# Antibody mutations at the cytochrome c6 interface

The target is cytochrome c6: ADIENGERIFTANCAACHAGGNNVIMPEKTLKKDALEANGMNAVSAITYQVTNGKNAMPAFGGRLSDSDIEDVANYVLSQSEQGWD

The starting antibody Fv, numbered sequentially along each chain: VH: EVQLVQSGAEVKKPGESLKISCKGSGYTFTDYGIGWVRQMPGKGLEWMGIIYLEGSNTRYSPSFQGQVTISADKSITTAYLQWSSLKASDTAMYYCARFDGFTGYDYWGQGTLVTVSS VL: DIVMTQTPLSSPVTLGQPASISCRSSQSLEESDVAPFLSWLQQRPGQPPRLLIYDTSKRASGVPDRFSGSGAGTDFTLKISRVEAEDVGVYYCMQSSPLSATFGGGTKVEIK

Computed backbone of the complex, before any changes:
Amino acid sequence: ADIENGERIFTANCAACHAGGNNVIMPEKTLKKDALEANGMNAVSAITYQVTNGKNAMPAFGGRLSDSDIEDVANYVLSQSEQGWD
Amino acid sequence: EVQLVQSGAEVKKPGESLKISCKGSGYTFTDYGIGWVRQMPGKGLEWMGIIYLEGSNTRYSPSFQGQVTISADKSITTAYLQWSSLKASDTAMYYCARFDGFTGYDYWGQGTLVTVSS
Amino acid sequence: DIVMTQTPLSSPVTLGQPASISCRSSQSLEESDVAPFLSWLQQRPGQPPRLLIYDTSKRASGVPDRFSGSGAGTDFTLKISRVEAEDVGVYYCMQSSPLSATFGGGTKVEIK
């Protein structure tokens, strides 16, 4: 996976709602390590699934982003969650 | 069946307060946003703002910030649009609509006509 | 704010003939940091808006296949392949995200 591309995708598509690993829409459902683990989202496959399909108010990106872009951003998110979004 | 049912038409005078409602049913109300849209007589659609029920997060169009209050009561699955002091220029049809992350604004209320005249 | 500009303002059409409506955004929707949807709404006379097309080209449930959407970047099109009497009304393009939305000015489709 290309983490640099993942960061580019995150900045262009996700950061308005998720900057710093937060969630401006559902403040409890952050992208931080403990929230990902508590929600069963601490795996590339889980993040990829949600980015592809959306959930509730989170937009679906399947067909809008390529499968490789979605994989890259999922790896970026997971990587950042392990680093504490610093 | 997803439905958004709005409160009935209102005839008001300038300076009066008003609170209109939008009741959602047929879905998990707290999982989605409820947006409000104005349509002035003979004119197009204008997005006013949106409320997300978890955390009571509300966002407004810059044109409507400070002009209206958007709120909700999740115990009765109802969103509200509220004016503290109506103006004649508030005469319009007001729609609520559900925001879904997959389909966007996918279900719309029937509209509430507000007439403000002296 | 992303400004949406629709053309034409009015589209008189003979029954059974095609109609085409254009929508242009002031900035690329693919490069926006909020990942906005491009949608098309139909508002029949005296009725609320109804979602026709979401995500540029996907038909909403119950929308006939004579409606199609296309486009990318700043330029988007709604086509009605064979206009029927029930298609009379005003059509709006709309960009929307979890954080905001804006509408085009609307295009009135009417039978001539």
């Amino acid at each position: 996976a290309d983490i640099e591309n993942g960061e580019r995708i995150f900045t262009a598509n996700c950061a308005a709602c998720h900057a710093g690993g937060n969630n401006v829409i559902m403040p409890e459902k952050t992208l931080k390590k403990d929230a990902l683990e508590a929600n069963g989202m601490n795996a590339v496959s889980a993040i990829t699934y949600q980015v592809t399909n959306g959930k509730n108010a989170m937009p679906a990106f399947g067909g809008r982003l390529s499968d490789s872009d979605i994989e890259d951003v999922a790896n970026y998110v997971l990587s950042q969650s392990e680093q504490g979004w610093d | 069946e997803v439905q958004l049912v709005q409160s009935g038409a209102e005839v008001k005078k300038p300076g009066e307060s008003l609170k209109i409602s939008c009741k959602g049913s047929g879905y998990t109300f707290t999982d989605y946003g409820i947006g409000w849209v104005r349509q002035m007589p003979g004119k197009g659609l204008e997005w006013m703002g949106i409320i997300y029920l978890e955390g009571s997060n509300t966002r407004y169009s810059p044109s409507f910030q400070g002009q209206v209050t958007i709120s909700a009561d999740k115990s009765i699955t109802t969103a509200y649009l509220q004016w503290s002091s109506l103006k004649a220029s508030d005469t319009a049809m007001y729609y609520c609509a559900r925001f879904d992350g997959f389909t966007g604004y996918d279900y719309w209320g029937q509209g509430t006509l507000v007439t403000v005249s002296s | 704010d992303i400004v949406m500009t629709q053309t034409p303002l009015s589209s008189p059409v003979t029954l059974g003939q095609p109609a085409s409506i254009s929508c242009r955004s002031s900035q690329s929707l693919e490069e926006s940091d909020v990942a906005p949807f491009l949608s098309w709404l139909q508002q029949r006379p005296g009725q609320p808006p109804r979602l026709l097309i979401y995500d540029t080209s996907k038909r909403a449930s119950g929308v006939p296949d004579r409606f199609s959407g296309s486009g990318a970047g700043t330029d988007f099109t709604l086509k009605i392949s064979r206009v029927e009497a029930e298609d009379v009304g005003v059509y709006y393009c709309m960009q929307s995200s979890p954080l905001s939305a804006t509408f085009g000015g609307g295009t009135k489709v009417e039978i001539k």

Every structure and outcome here is a computed prediction, and none has been measured.

## Light Ala35Glu

The starting design has no reliably placed complex, so the contacts of light Ala35, in CDR-L1, are unknown. What does a negative charge do here? Predicted affinity decreases, and alanine stays. The variant's placement is also uncertain, so no contact can explain the loss.

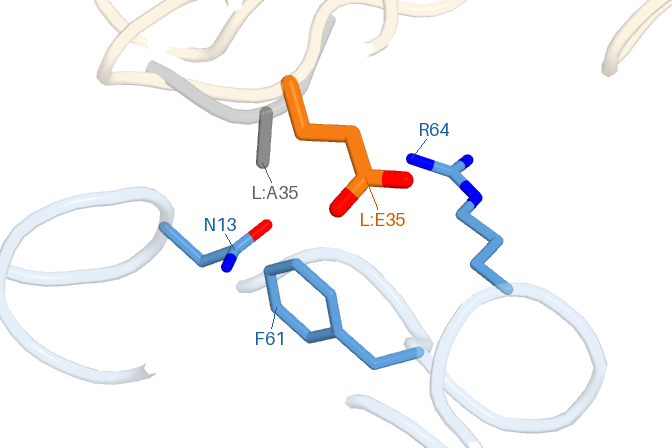
Light Ala35Glu, with the old side chain in gray, the new one in orange, and target Asn13, Phe61 and Arg64 in blue. Only one of the repeated predictions is pictured each time, with dashes for its possible hydrogen bonds; the discussion ignores those that don't recur across predictions.

## Light Pro36Glu

What if glutamate instead replaces the neighboring light Pro36, whose partners are equally unclear? The mutation is predicted to be tolerated, without gain, and is not kept. The antibody still has no settled position on the target.

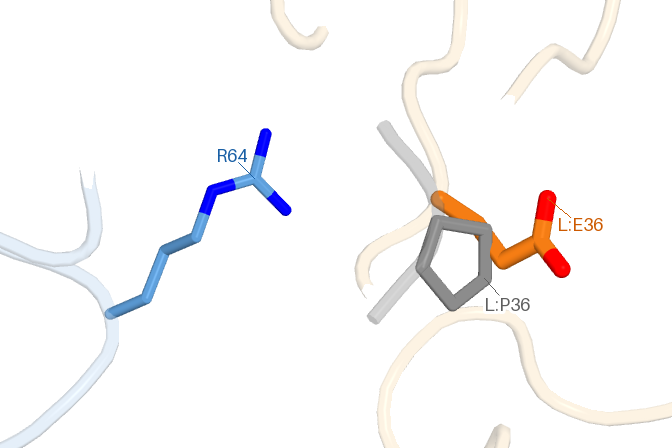
Light Pro36Glu with target Arg64.

## Light Pro36His

How does histidine, aromatic and able to form hydrogen bonds, fare in place of the same proline? Predicted affinity is about the same, and the starting design remains the best design so far. With the complex still undefined, this says little about what the position needs.

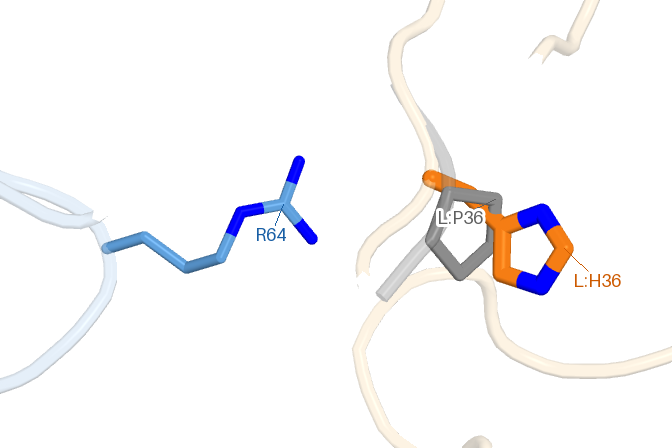
Light Pro36His with target Arg64.

## Light Asp33Gly

Light Asp33, also in CDR-L1, has no contacts that can be assigned. What happens when its charged side chain is removed altogether? Predicted affinity increases, and the mutation is carried forward.

The complex now takes a definite shape, with the Gly33 backbone hydrogen-bonded to the backbones of target Ala12 and Ala16. Glycine's small size and flexibility probably let the loop approach this helical stretch closely.

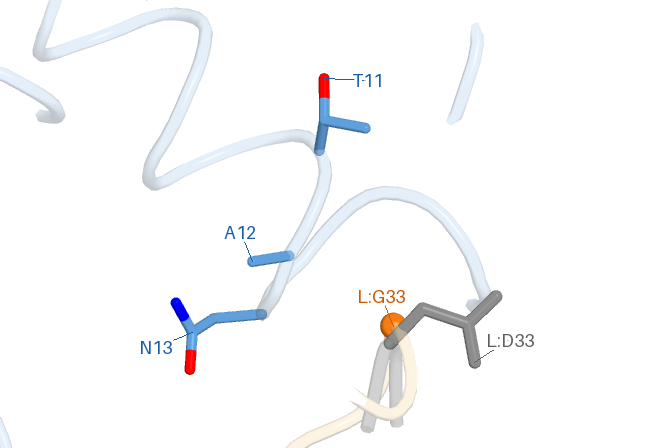
Light Asp33Gly beside target Thr11, Ala12 and Asn13.

## Light Ala35His

In this complex, light Ala35 rests against target Phe61, and its backbone hydrogen-bonds to target Arg64. What comes of enlarging it to histidine? The mutation is predicted to be advantageous and joins the best design so far.

His35 retains those contacts, lies against Arg64 and adds a hydrogen bond to target Asn13. Elsewhere, light Gly33 gains a backbone bond with target Ala15, and heavy Glu54 forms a salt bridge with target Lys29. The ring seems to suit a site that offers both a surface to cover and a polar partner.

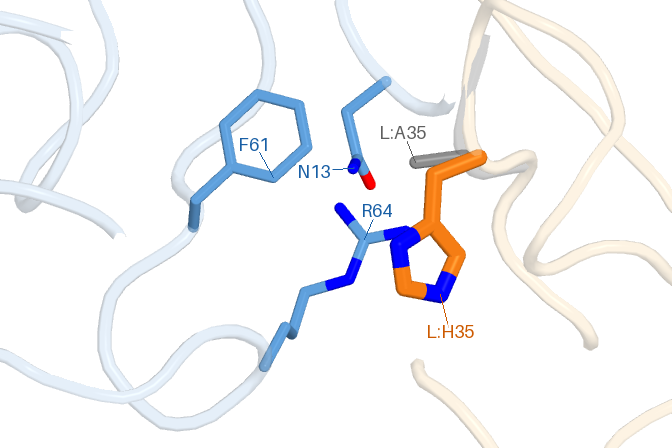
Light Ala35His among target Asn13, Phe61 and Arg64.

## Heavy Phe102Lys

Heavy Phe102, in CDR-H3, leans on target Ala60. How does a flexible, positively charged lysine compare? Predicted affinity is higher, so lysine is kept.

Lys102 trades the Ala60 contact for a hydrogen bond to the backbone of target Asn53. A long side chain ending in an amine can reach a backbone carbonyl, which may be worth more than a large ring touching a small alanine.

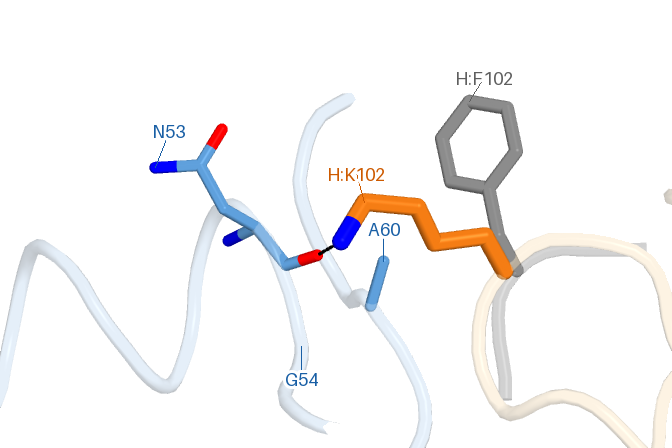
Heavy Phe102Lys with target Asn53, Gly54 and Ala60.

## Heavy Asp31Tyr

In CDR-H1, heavy Asp31 sits against target Asn56. What does the broader surface of tyrosine do there? It is predicted to be damaging, and aspartate stays. Tyr31 touches the same asparagine, so the contacts leave the decline unexplained.

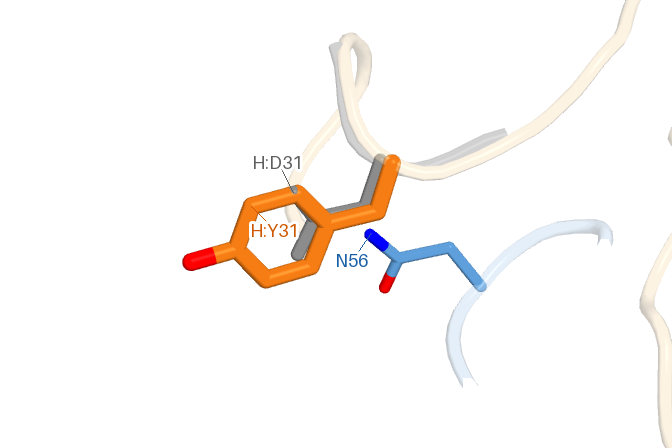
Heavy Asp31Tyr beside target Asn56.

## Heavy Gly33Ser

Heavy Gly33, further along CDR-H1, makes no consistent contact with the target. Does giving it a small polar side chain matter? Predicted affinity increases, and this variant becomes the best design so far.

Ser33 only grazes target Asn56 and Ala57. Meanwhile, light Pro98 comes to rest on Ala57, and heavy Asp31 loses its packing against Asn56. The benefit may therefore be indirect, arising from a small shift in how the loops sit.

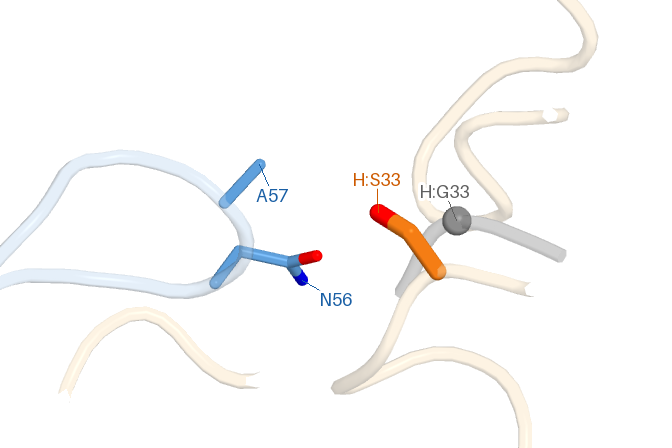
Heavy Gly33Ser near target Asn56 and Ala57.

## Light Pro98Met

Light Pro98, in CDR-L3, now lies against target Ala57 and Pro59. What follows if its compact ring gives way to a long, nonpolar methionine? Predicted affinity is far lower, and proline is retained.

Met98 keeps Pro59 and reaches target Cys17 and Ile25, but leaves Ala57. Heavy Phe99 also loses Ala57, and heavy Lys102 loses its bond to target Asn53. The extra length, or the loss of proline's rigidity, probably disturbs the fit of both chains.

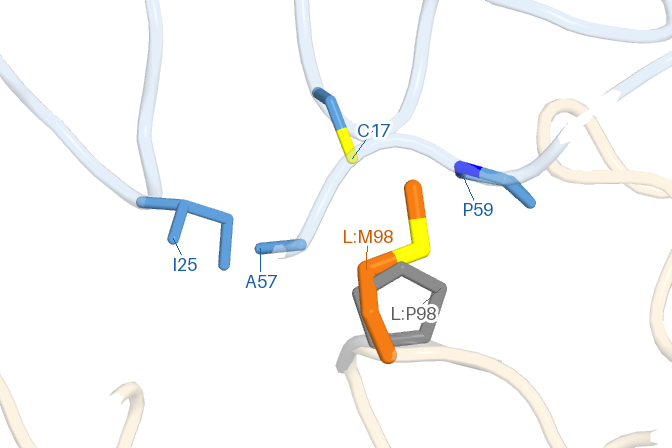
Light Pro98Met with target Cys17, Ile25, Ala57 and Pro59.

## Light Phe37Asp

Light Phe37, in CDR-L1, covers target Pro59 and Arg64. Next to an arginine, which serves better, an aromatic ring or an acid? Predicted affinity decreases with aspartate, so phenylalanine stays.

Asp37 merely brushes Arg64, forms no salt bridge and loses Pro59. Heavy Lys102 also exchanges its bond to target Asn53 for contact with target Ala60. This site appears to value a broad nonpolar face over an opposite charge.

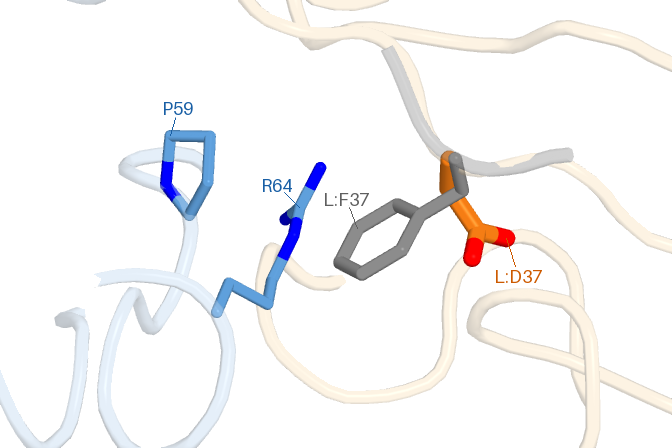
Light Phe37Asp beside target Pro59 and Arg64.

## Light His35Gln

Light His35 hydrogen-bonds to target Asn13 and holds target Arg64 through packing and a backbone bond. Can glutamine, also polar, stand in for it? The mutation is predicted to be damaging and is dropped.

Gln35 preserves the Arg64 contacts but misses Asn13, and light Val34 loses its backbone bond with target Ala12. Histidine's rigid ring may position its polar atoms in a way that flexible glutamine does not.

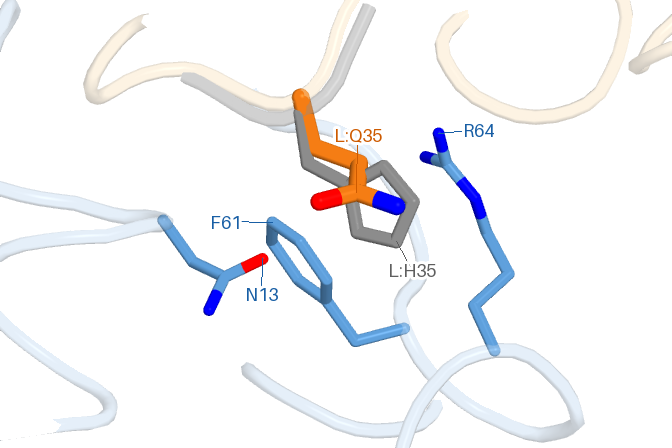
Light His35Gln among target Asn13, Phe61 and Arg64.

## Heavy Tyr52Phe

Heavy Tyr52, in CDR-H2, presses against target Ile25 and Ala57. How much does its hydroxyl matter? Predicted affinity is essentially unchanged without it, and tyrosine remains.

Phe52 keeps both partners, although heavy Asn57 loses a hydrogen bond to the backbone of target Val24. The ring probably does most of the work at this position.

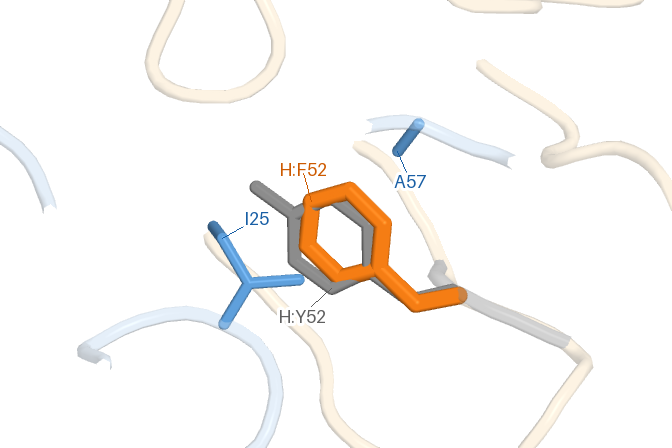
Heavy Tyr52Phe with target Ile25 and Ala57.

## Heavy Glu54Asp

Heavy Glu54, in the same loop, touches target Met26 and forms the salt bridge with target Lys29. What if the acid is one carbon shorter? Aspartate is predicted to be tolerated, but brings no advantage and is not adopted.

Asp54 still touches Met26, and in place of the salt bridge it contacts and hydrogen-bonds to target Asn56. Heavy Gly101 loses its backbone bond with that asparagine. The gains and losses plausibly cancel.

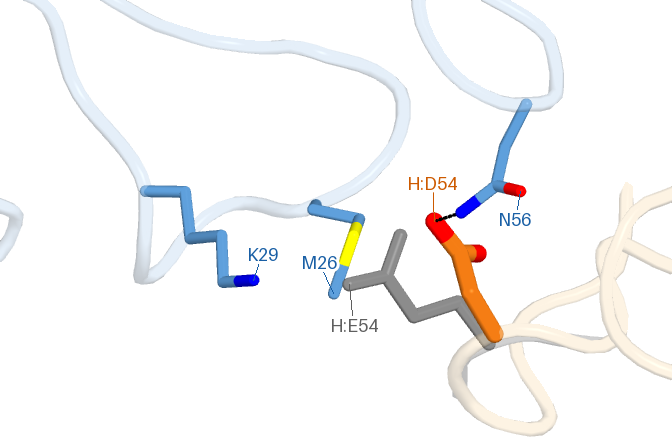
Heavy Glu54Asp with target Met26, Lys29 and Asn56.

## Light Leu99Gly

Light Leu99, in CDR-L3, nestles against target Ala16, Cys17 and Ile25. What does glycine do in this loop? Predicted affinity decreases sharply, and leucine stays.

Gly99 hardly reaches Ile25 and loses the other partners. The hydrogen bonds from heavy Asn57 to target Val24 and from light Val34 to target Ala12 also disappear. Leucine likely fills a hydrophobic space and steadies the contacts around it.

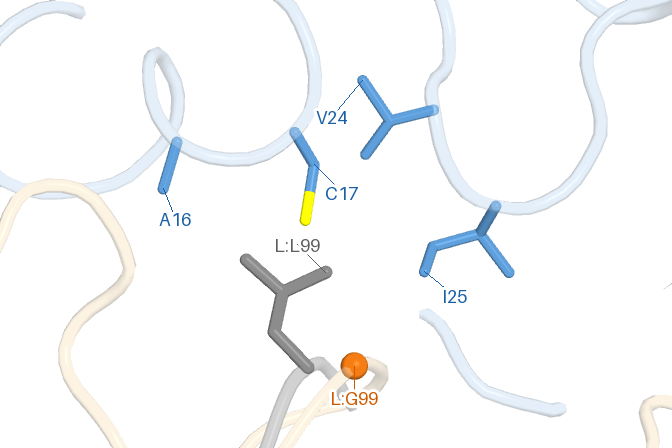
Light Leu99Gly with target Ala16, Cys17, Val24 and Ile25.

## Heavy Tyr52Asp

Back at heavy Tyr52, with its ring on target Ile25 and Ala57, how does a short acid compare? Predicted affinity is lower, and the variant is set aside.

Asp52 touches Ile25 alone, and heavy Phe99 loses Ala57 as well. Since phenylalanine is predicted to be tolerated here, the likely problem is replacing a ring with a small charged group against nonpolar residues.

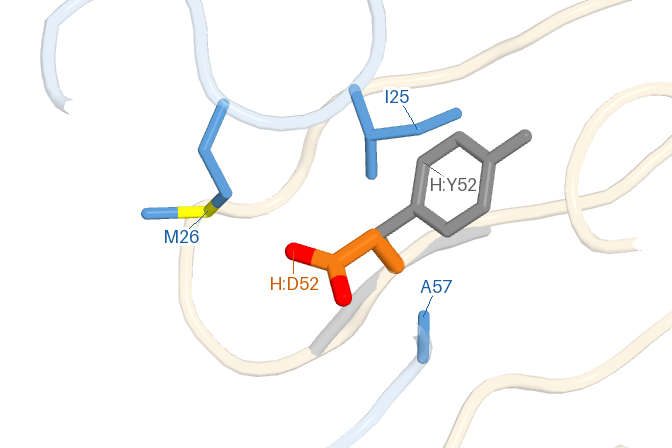
Heavy Tyr52Asp with target Ile25, Met26 and Ala57.

## Heavy Tyr32Ile

Heavy Tyr32, in CDR-H1, makes only glancing contact with target Asn56. Does a branched isoleucine change anything? Predicted affinity holds about level, and tyrosine is kept.

Ile32 has no lasting target contact, and heavy Phe99 comes away from target Ala57. Neither lost contact seems decisive in this variant.

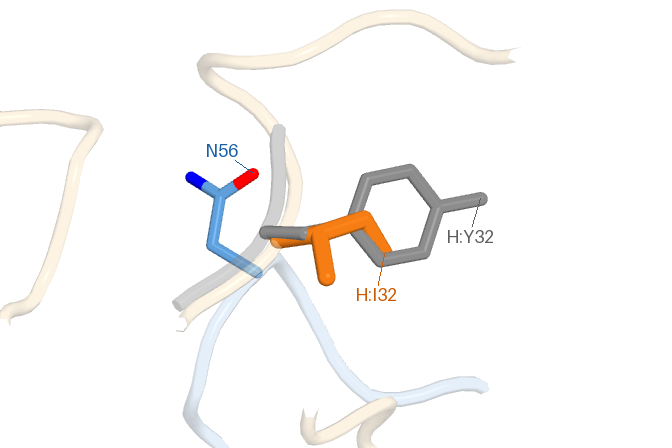
Heavy Tyr32Ile near target Asn56.

## The resulting design

The best design overall carries light Asp33Gly, light Ala35His, heavy Phe102Lys and heavy Gly33Ser. Its predicted affinity is far higher than that of the starting design, and its interface is modelled with confidence.

Its sequence: VH: EVQLVQSGAEVKKPGESLKISCKGSGYTFTDYSIGWVRQMPGKGLEWMGIIYLEGSNTRYSPSFQGQVTISADKSITTAYLQWSSLKASDTAMYYCARFDGKTGYDYWGQGTLVTVSS VL: DIVMTQTPLSSPVTLGQPASISCRSSQSLEESGVHPFLSWLQQRPGQPPRLLIYDTSKRASGVPDRFSGSGAGTDFTLKISRVEAEDVGVYYCMQSSPLSATFGGGTKVEIK

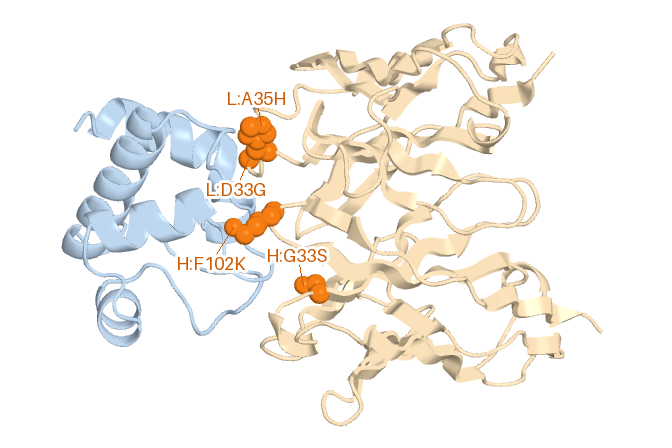
The whole final complex, with the target in pale blue, the antibody in pale orange and side chains that differ from the start as orange spheres.

## What does cytochrome c6 want from a binder?

On the light chain, the predictions favor a close approach to the target backbone from Ala12 to Ala16, with glycine at light 33 and a supporting backbone bond from light Val34. They favor histidine at light 35 for target Asn13, and an aromatic ring at light 37 over target Pro59 and Arg64. Light Asp55, which is not varied, supplies the salt bridge to that arginine. In CDR-L3, they strongly prefer compact proline to methionine at light 98, and hydrophobic leucine to glycine at light 99.

On the heavy chain, they favor an aromatic ring at 52 against target Ile25 and Ala57, lysine at 102 for the backbone of target Asn53, and serine over glycine at 33. Either acid serves at heavy 54, and heavy 32 accepts isoleucine.

Above all, the predictions argue against disturbing the fit of light Pro98 and Leu99. They also disfavor aspartate at light 33, light 37 or heavy 52, glutamate or glutamine at light 35, and tyrosine at heavy 31.